A bare phenylalanine is the landmark of this site. It sits on a strand of the target with its greasy ring open to a partner, while the loop beside it carries a negative charge. The target is a lipocalin-like domain-containing protein from Flavobacteriaceae, and the partner is a minibinder of 88 residues.

Target sequence: MKKLILFLIVGVLFSCSNSNEDVLQTGNIINPKFDVNKMIGAWVNQTVKVNGQVFDYEHREHCGIDVFAFYNREGNPYEYHENVYTDDNCASHGITLEWKVKENMLIFFFGENLVLTYEVISIDDTYFTVLTSDDYDNDGTIDTIEITAKREDPYGWFD

Starting binder: MKILAWYSGEDHHALLFEEDDKLVLRVSKDPNYEGAKDYTLSKDGQVLDFYSDDDYYYVEVRRKDGSSFRFAKPKDDDAEPIIEELPQ

The predicted pose of the binder on its target:
Amino acid sequence: MKKLILFLIVGVLFSCSNSNEDVLQTGNIINPKFDVNKMIGAWVNQTVKVNGQVFDYEHREHCGIDVFAFYNREGNPYEYHENVYTDDNCASHGITLEWKVKENMLIFFFGENLVLTYEVISIDDTYFTVLTSDDYDNDGTIDTIEITAKREDPYGWFD
Amino acid sequence: MKILAWYSGEDHHALLFEEDDKLVLRVSKDPNYEGAKDYTLSKDGQVLDFYSDDDYYYVEVRRKDGSSFRFAKPKDDDAEPIIEELPQ
């Protein structure tokens, strides 16, 4: 699996070089169409669906589990963290982003740069499914990508 | 201190953070950052990107005046960082 399938923005921040039109709306949560409180916590990718085909998300298990997390608390307001193992020598990369929710869209910023937007398909106490479009296999064709993650905190980020 | 990004390899570790309106890259060969060196990249600037290859850490920064640059810091030595102005 490509490392970018997940909320794995480390190593592919090309969107950081693209200016997006400024969002004129204030606040981080605007007219949400899903339960944002259920988003809070740690998550581990399970599957990726690329143009209708389902694949298991491939963790480099000899290194560890790729994890992402959403915070909204004192000290970590509207904060996203991820840690990803990026090669077989177990180098790891991490990033901290700001998240915003507008209706069913989940929007990520690195500094002031919009770097990624997901459409939230569903979320419950156990699973989180989002949709995006990207050139997943680097073949020049924009793919529809659906990512499903399971709530899991293997490194105790919420302890 | 607000941690923005990091890299952790076997003997190459980097931490990108903001402190007192300064954007700082801290590098060390030690995973606990003993003997670390800090490079102040900008005051009041905005991070655009952080990435690395085998030889360098790279940070792209937008200055308050809107200009941008890339800071390239060699991973394996104390050589001077390379600063390259970026097109808009």

The phenylalanine is the target's F110, and its charged neighbor is E112. A second target strand, S92 to T96, lies alongside the binder's first strand. There the binder's L4, W6 and S8 pair backbone to backbone with the target's T96, G94 and S92. The binder's fifth strand brings Q46 and V47 to E112 and F110.

The structures are computed, and so are the outcomes: each effect is read from a structure prediction model's interface score, and no experiment has tested it. Each round changes the current lead, which at first is the starting binder.

### Round 1: A5D/L16N/D49N

A5, on the binder's first strand, rests against the target's I95. L16, on the second strand, grazes F110, and D49, on the fifth, lightly meets L13 and F110. The changes put a charge at 5 and polar asparagines at 16 and 49.

Computed binding goes down sharply, and the lead stays as it was. The model no longer places the binder with confidence, so no new contacts can be read. A likely reason is that charged and polar groups suit the oily I95 and F110 poorly, though the round cannot separate the three changes.

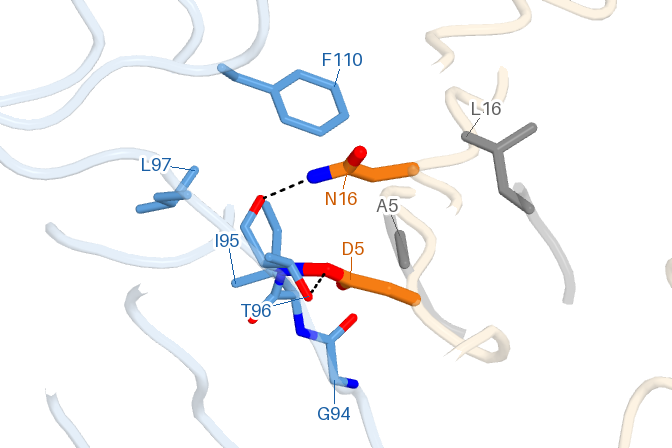
Close-up of A5D and L16N, with the old side chains gray, the new ones orange and target residues G94, I95, T96, L97 and F110 blue. Each close-up shows one of several predicted models, with close polar atoms joined by dashes; the description keeps to bonds found in a majority of the models.

### Round 2: I3F/W6M

Both changes fall on the binder's first strand. I3 makes a backbone hydrogen bond to the target's T96. W6 does more: it hydrogen-bonds to N83, lies against N83, G94 and I95, and pairs with G94 through its backbone. Phenylalanine replaces the first, methionine the second.

By the model, this version is much less likely to bind, and the lead is unchanged. The predicted placement becomes too uncertain to show what F3 and M6 touch. Methionine has neither tryptophan's broad ring nor its polar group, which may be part of the loss.

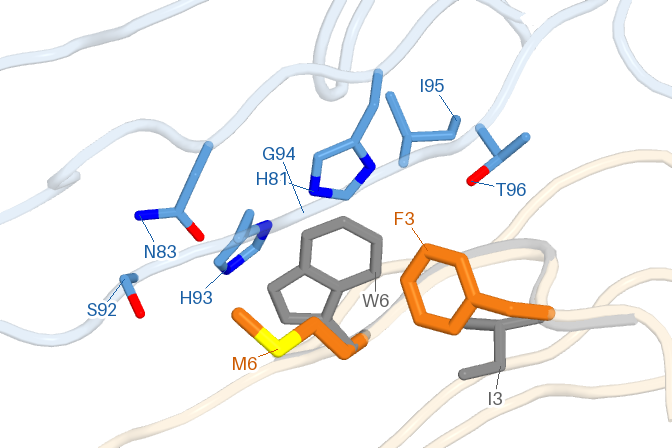
Close-up of W6M and I3F, with target residues H81, N83, S92, H93, G94, I95 and T96.

### Round 3: S42A/D49G

S42, on the binder's fourth strand, has no lasting contact with the target. D49 has only its light touch on L13 and F110. Alanine removes a hydroxyl at 42, and glycine removes the whole side chain at 49.

The pair is predicted to impair binding, and neither change is kept. A42 still meets nothing on the target, and G49 loses the light touch D49 had. Those contacts are too slim to explain the result.

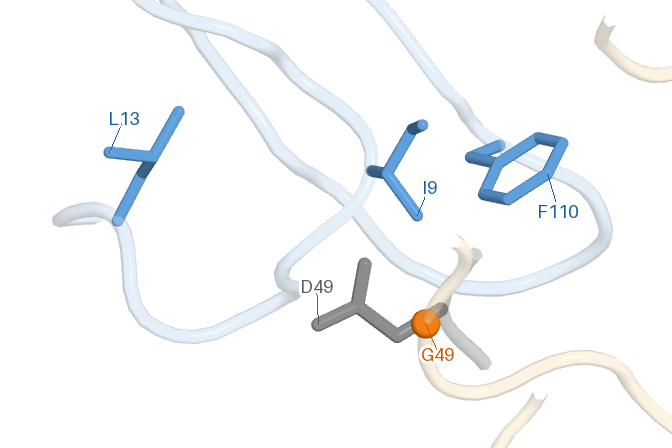
Close-up of D49G, with target residues I9, L13 and F110.

### Round 4: A5M/Y7F

A5 rests on the target's I95. Y7, two residues along the same binder strand, lies against A91 and H93. Here A5 becomes the longer methionine, and Y7 loses its hydroxyl to become phenylalanine.

Predicted affinity falls, so the lead holds. M5 actually reaches more of the target, touching L13, H93, I95 and F110. F7 keeps H93 but gives up A91, and the binder's Q46 loses its contact with E112. Perhaps the bulkier side chain at 5 unsettles its neighbors; in any case, more contact here does not bring a better prediction.

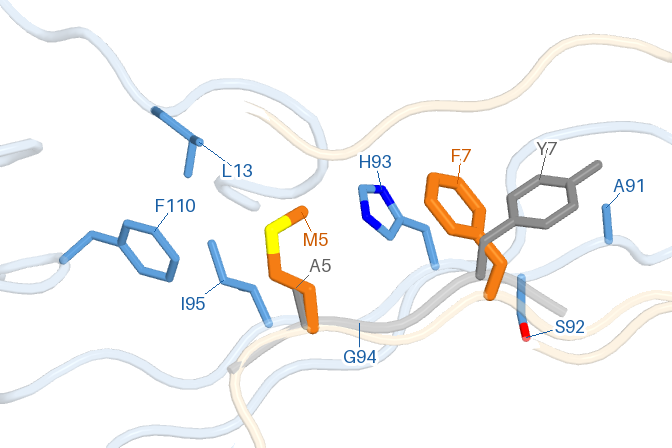
Close-up of A5M and Y7F, with target residues L13, A91, S92, H93, G94, I95 and F110.

### Round 5: L4M/A5E/Q46R

L4 pairs with the target's T96 through its backbone and covers F110 with its side chain. A5 sits on I95, and Q46 on the fifth strand lies against E112. The changes bring methionine to 4, a negative charge to 5 and a positive one to 46.

The trio is predicted to be strongly deleterious and is dropped. On paper it gains good contacts: R46 forms a salt bridge with E112, and E5 hydrogen-bonds to H93 while still touching I95. But the binder shifts, M4 keeps its backbone pairing without covering F110, and Y7 loses A91. The polar gains probably do not repay the lost greasy contact.

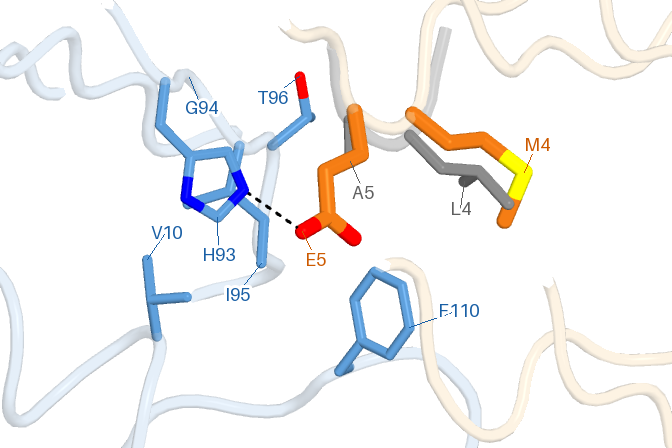
Close-up of A5E and L4M, with target residues V10, H93, G94, I95, T96 and F110.

### Round 6: L4V/Y7H/Q46D

The same L4 and Q46 change again, now with Y7, which lies against the target's A91 and H93. Valine is a shorter greasy side chain, histidine a smaller polar ring, and aspartate a negative charge facing E112.

Computed binding drops a long way, and the lead remains the starting binder. V4 keeps both its pairing with T96 and its contact with F110. H7 hydrogen-bonds to the backbone of S92 but no longer rests on A91 or H93. D46 sits near the like charge of E112, and W6 gains a contact with E82. The lost tyrosine packing may matter, but the round does not isolate it.

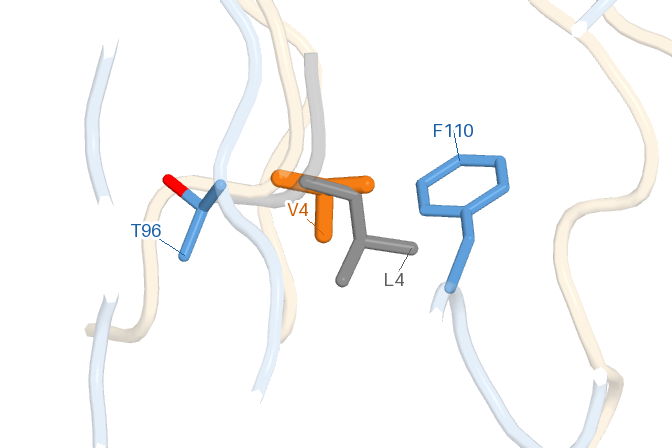
Close-up of L4V, with target residues T96 and F110.

### Round 7: Y7N/V47F

Y7 still covers the target's A91 and H93, and V47, on the binder's fifth strand, rests on F110. Asparagine takes away the aromatic ring at 7, while phenylalanine adds one at 47.

This pair is far less likely to bind, by the model, and is not carried forward. The predicted placement is too unsure for either new side chain's contacts to be read. Asparagine is small and polar, a poor stand-in for tyrosine's ring, and the larger ring at 47 may not fit beside F110.

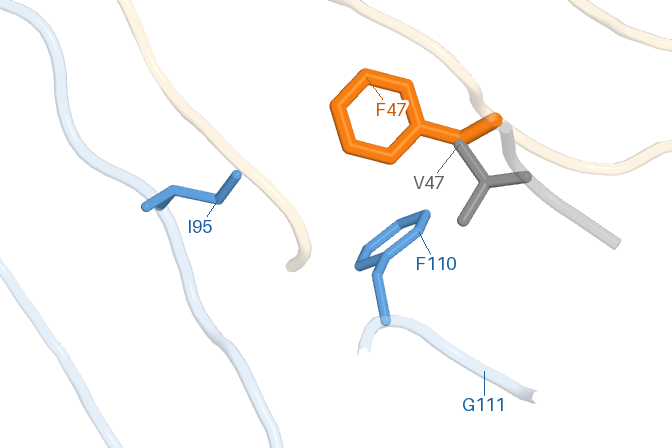
Close-up of V47F, with target residues I95, F110 and G111.

### Round 8: S8N/V47P

S8, near the end of the binder's first strand, pairs with the target's S92 through its backbone. V47 rests on F110. Serine becomes asparagine, and valine becomes the rigid proline.

Predicted affinity rises, and this version becomes the current lead, carrying N8 and P47. N8 keeps the backbone pairing with S92. P47 stays on F110 and adds a hydrogen bond from its backbone to N113. Proline's stiffness may help hold this stretch in place, though the two changes were not tried apart.

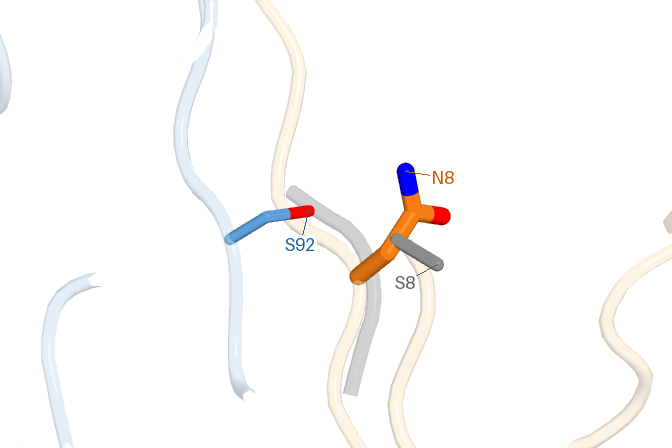
Close-up of S8N, with target residue S92.

### Round 9: L4F/P47G

Both positions meet the target's F110. L4 covers it and pairs with T96, while P47 rests on it and bonds to N113 through its backbone. The changes enlarge one side chain into an aromatic ring and remove the other entirely.

The model predicts a heavy loss of binding, so L4 and P47 stay. No trustworthy placement comes out, and the new contacts are unknown. Glycine offers no side chain to cover F110 and is very flexible, which is one plausible cause.

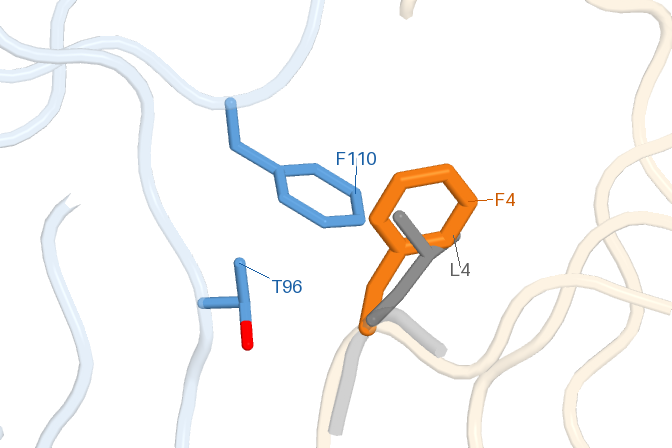
Close-up of L4F, with target residues T96 and F110.

### Round 10: L4T/A5I/W6Y

Three neighbors on the binder's first strand change together. L4 covers F110, A5 rests on I95, and W6 hydrogen-bonds to N83 while lying against G94 and I95. In their place come a small polar threonine, a bulkier isoleucine and a smaller aromatic ring.

Binding is predicted to suffer badly, and the lead keeps all three original residues. The model loses its grip on where the binder sits. Threonine is a weaker greasy partner for F110, and tyrosine is smaller than tryptophan; either could contribute.

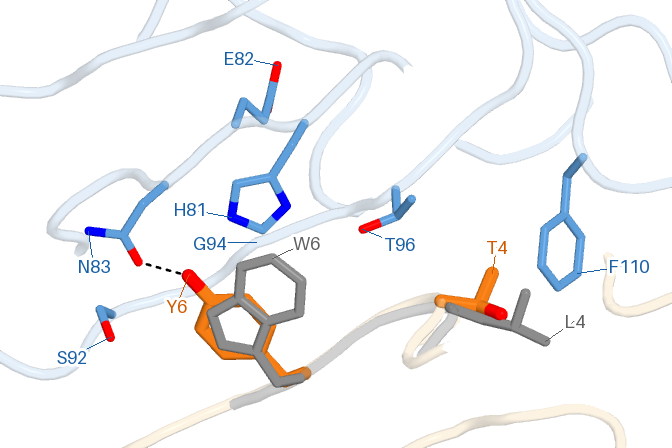
Close-up of W6Y and L4T, with target residues H81, E82, N83, S92, G94, T96 and F110.

### Round 11: W6I/P47H

W6 has the same contacts with the target's N83, G94 and I95. P47 has F110 and its backbone bond to N113. Isoleucine is greasy but has no ring and no polar group; histidine swaps a compact, rigid side chain for a polar ring.

The result is predicted to be very deleterious, and the lead does not move. Again the placement is too doubtful to interpret. Isoleucine cannot replace tryptophan's hydrogen bond to N83, a likely part of the cost.

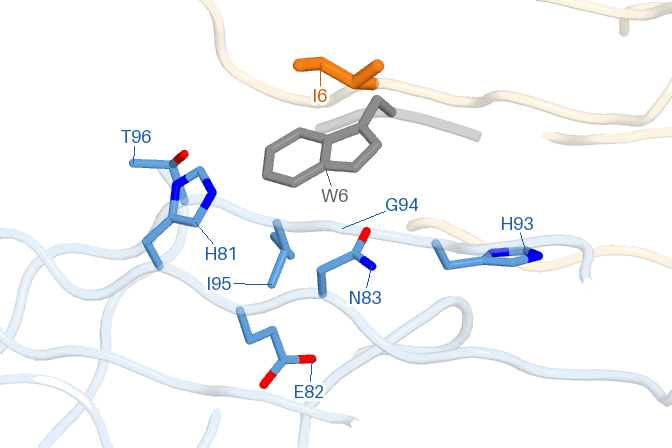
Close-up of W6I, the variant laid onto the earlier design's pose, with target residues H81, E82, N83, H93, G94, I95 and T96.

### Round 12: I3K/D21G/Q46D

I3 meets the target's T96 through its backbone. D21, in a binder loop, has no lasting contact with the target, and Q46 lies against E112. The changes bring a positive charge to 3, remove a negative one at 21, and place one at 46.

The trio is predicted to improve binding and becomes the current lead, adding K3, G21 and D46 to N8 and P47. K3 keeps the backbone bond to T96, and G21 still touches nothing. D46 lies against G111 and E112, hydrogen-bonds to the backbone of E112 and also bonds to N113, while P47 gains G111. Those hydrogen bonds may outweigh the repulsion between D46 and E112, but the credit belongs to the trio.

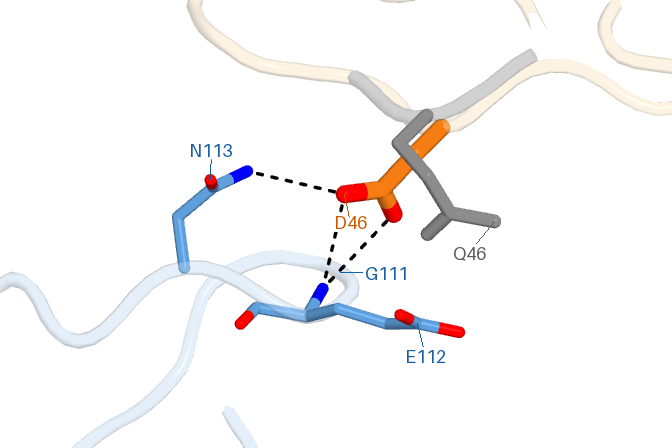
Close-up of Q46D, with target residues G111, E112 and N113.

### Round 13: N8S/P47K

This round returns position 8 to serine and puts a long, charged lysine at 47. N8 pairs with the target's S92 through its backbone. P47 covers F110 and G111 and bonds to N113.

Computed binding falls steeply, leaving N8 and P47 in the lead. S8 keeps its pairing, but K47 has no stable contact with the target. The binder shifts: W6 loses N83 and I95 while gaining H93, D46 loses G111, and F50 moves onto F110. A charged side chain is probably a poor match for F110's ring.

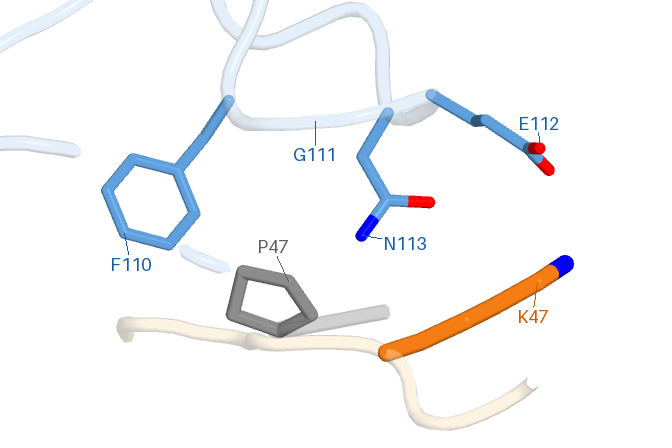
Close-up of P47K, with target residues F110, G111, E112 and N113.

### Round 14: K3Y/S52L

K3 bonds to the target's T96 through its backbone, and S52, farther along the binder's fifth strand, makes no lasting contact. Tyrosine replaces the charge with a ring, and leucine replaces a small polar residue with a greasy one.

The changes are predicted to be harmful and are left out. Y3 keeps the bond to T96, and L52 only brushes H93. Elsewhere, A5 loses I95, and both D46 and P47 lose their hydrogen bonds to N113. Those losses fit the weaker prediction, but which change causes them is unclear.

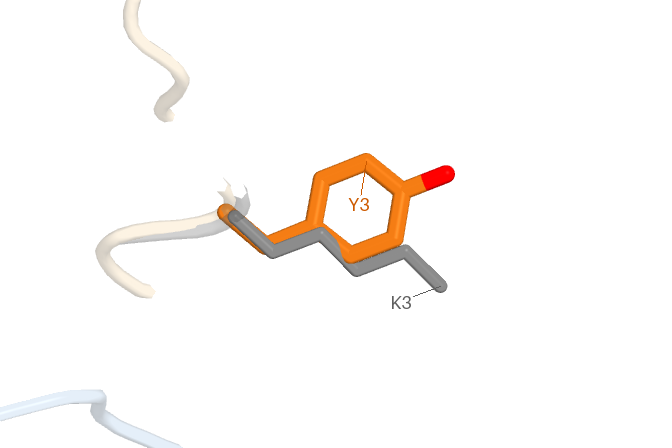
Close-up of K3Y, with no target residue close enough to be drawn.

### Round 15: L16R/D46E/L48A

L16 grazes the target's F110, and L48, on the binder's fifth strand, lightly meets F14, F110 and N113. D46 holds its hydrogen bonds to E112's backbone and to N113. Arginine adds a charge, glutamate keeps the charge on a longer side chain, and alanine trims leucine.

By the model, binding becomes much less likely, and the lead is untouched. The placement is no longer dependable. Losing greasy surface at 16 and 48 may hurt around F110, and the longer acid may not keep D46's bonds.

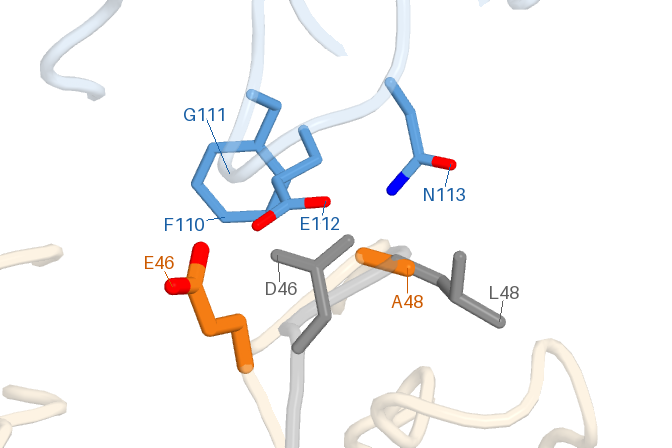
Close-up of D46E and L48A, the variant laid onto the earlier design's pose, with target residues F110, G111, E112 and N113.

### Round 16: Y7M/G9L

Y7 lies against the target's A91 in the current lead, and G9, in the loop just after the first strand, lightly touches the same residue. Methionine gives up the aromatic ring, and leucine adds a greasy side chain where there was none.

Predicted affinity declines, and the lead keeps Y7 and G9. M7 moves to H93, L9 covers N89 and A91, and N8 gains a hydrogen bond to S92. Added contacts again fail to help; the loss of tyrosine's ring is one possible reason.

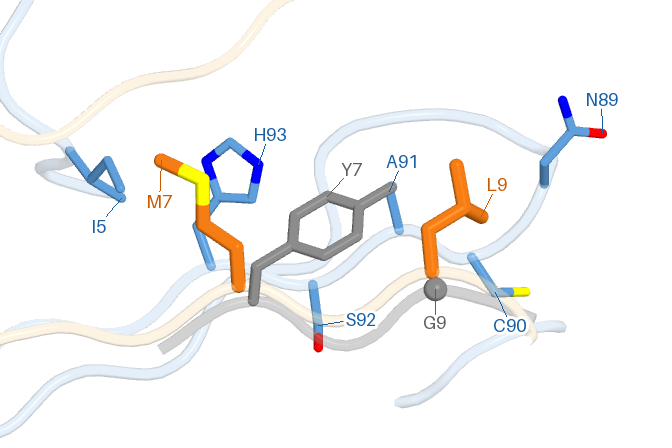
Close-up of Y7M and G9L, with target residues I5, N89, C90, A91, S92 and H93.

### The best design

The overall best is the version from round 12. It differs from the start by I3K, S8N, D21G, Q46D and V47P, and its computed binding is far better than the starting binder's.

Final binder: MKKLAWYNGEDHHALLFEEDGKLVLRVSKDPNYEGAKDYTLSKDGDPLDFYSDDDYYYVEVRRKDGSSFRFAKPKDDDAEPIIEELPQ

Its predicted interface is confident. Besides the contacts already described, W6 lies against the target's H81, D49 rests on F14, and R62 hydrogen-bonds to N113.

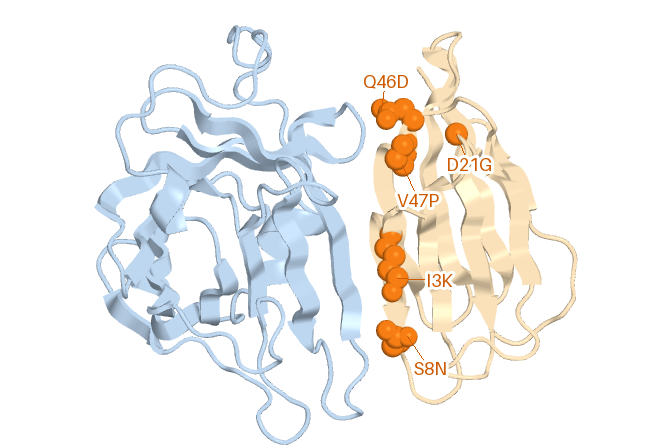
The whole final complex, with the target pale blue, the binder pale orange and the side chains that differ from the start shown as orange spheres.

### What this target wants from a binder

The predictions favor a first strand that pairs with the target's S92 to T96 and keeps its side chains close to the original. Position 4 wants leucine over F110: methionine, valine, phenylalanine and threonine all appear in losing rounds. Position 5 wants something as small as alanine beside I95, since acids and larger greasy residues both fare badly. Position 6 wants tryptophan, with its broad ring and its bond to N83. Position 7 favors tyrosine near A91. These changes always came in company, so each preference is likely rather than proven, even within the model.

On the fifth strand, position 47 favors a compact, rigid proline against F110, with its backbone bonded to N113; phenylalanine, glycine, histidine and lysine all sit in losing versions. Position 46 favors aspartate, which can bond to E112's backbone and to N113 despite the like charge. Its support is mixed, because it also appears in a losing round beside changes at 4 and 7. Lysine at 3 and asparagine at 8 belong to the best design, but their own shares are unknown.

What to avoid is charge or strong polarity against F110 and I95, and bulk added simply to gain contacts. Several losing versions touch more of the target in places, so a new contact is worth having only if the rest of the interface stays put.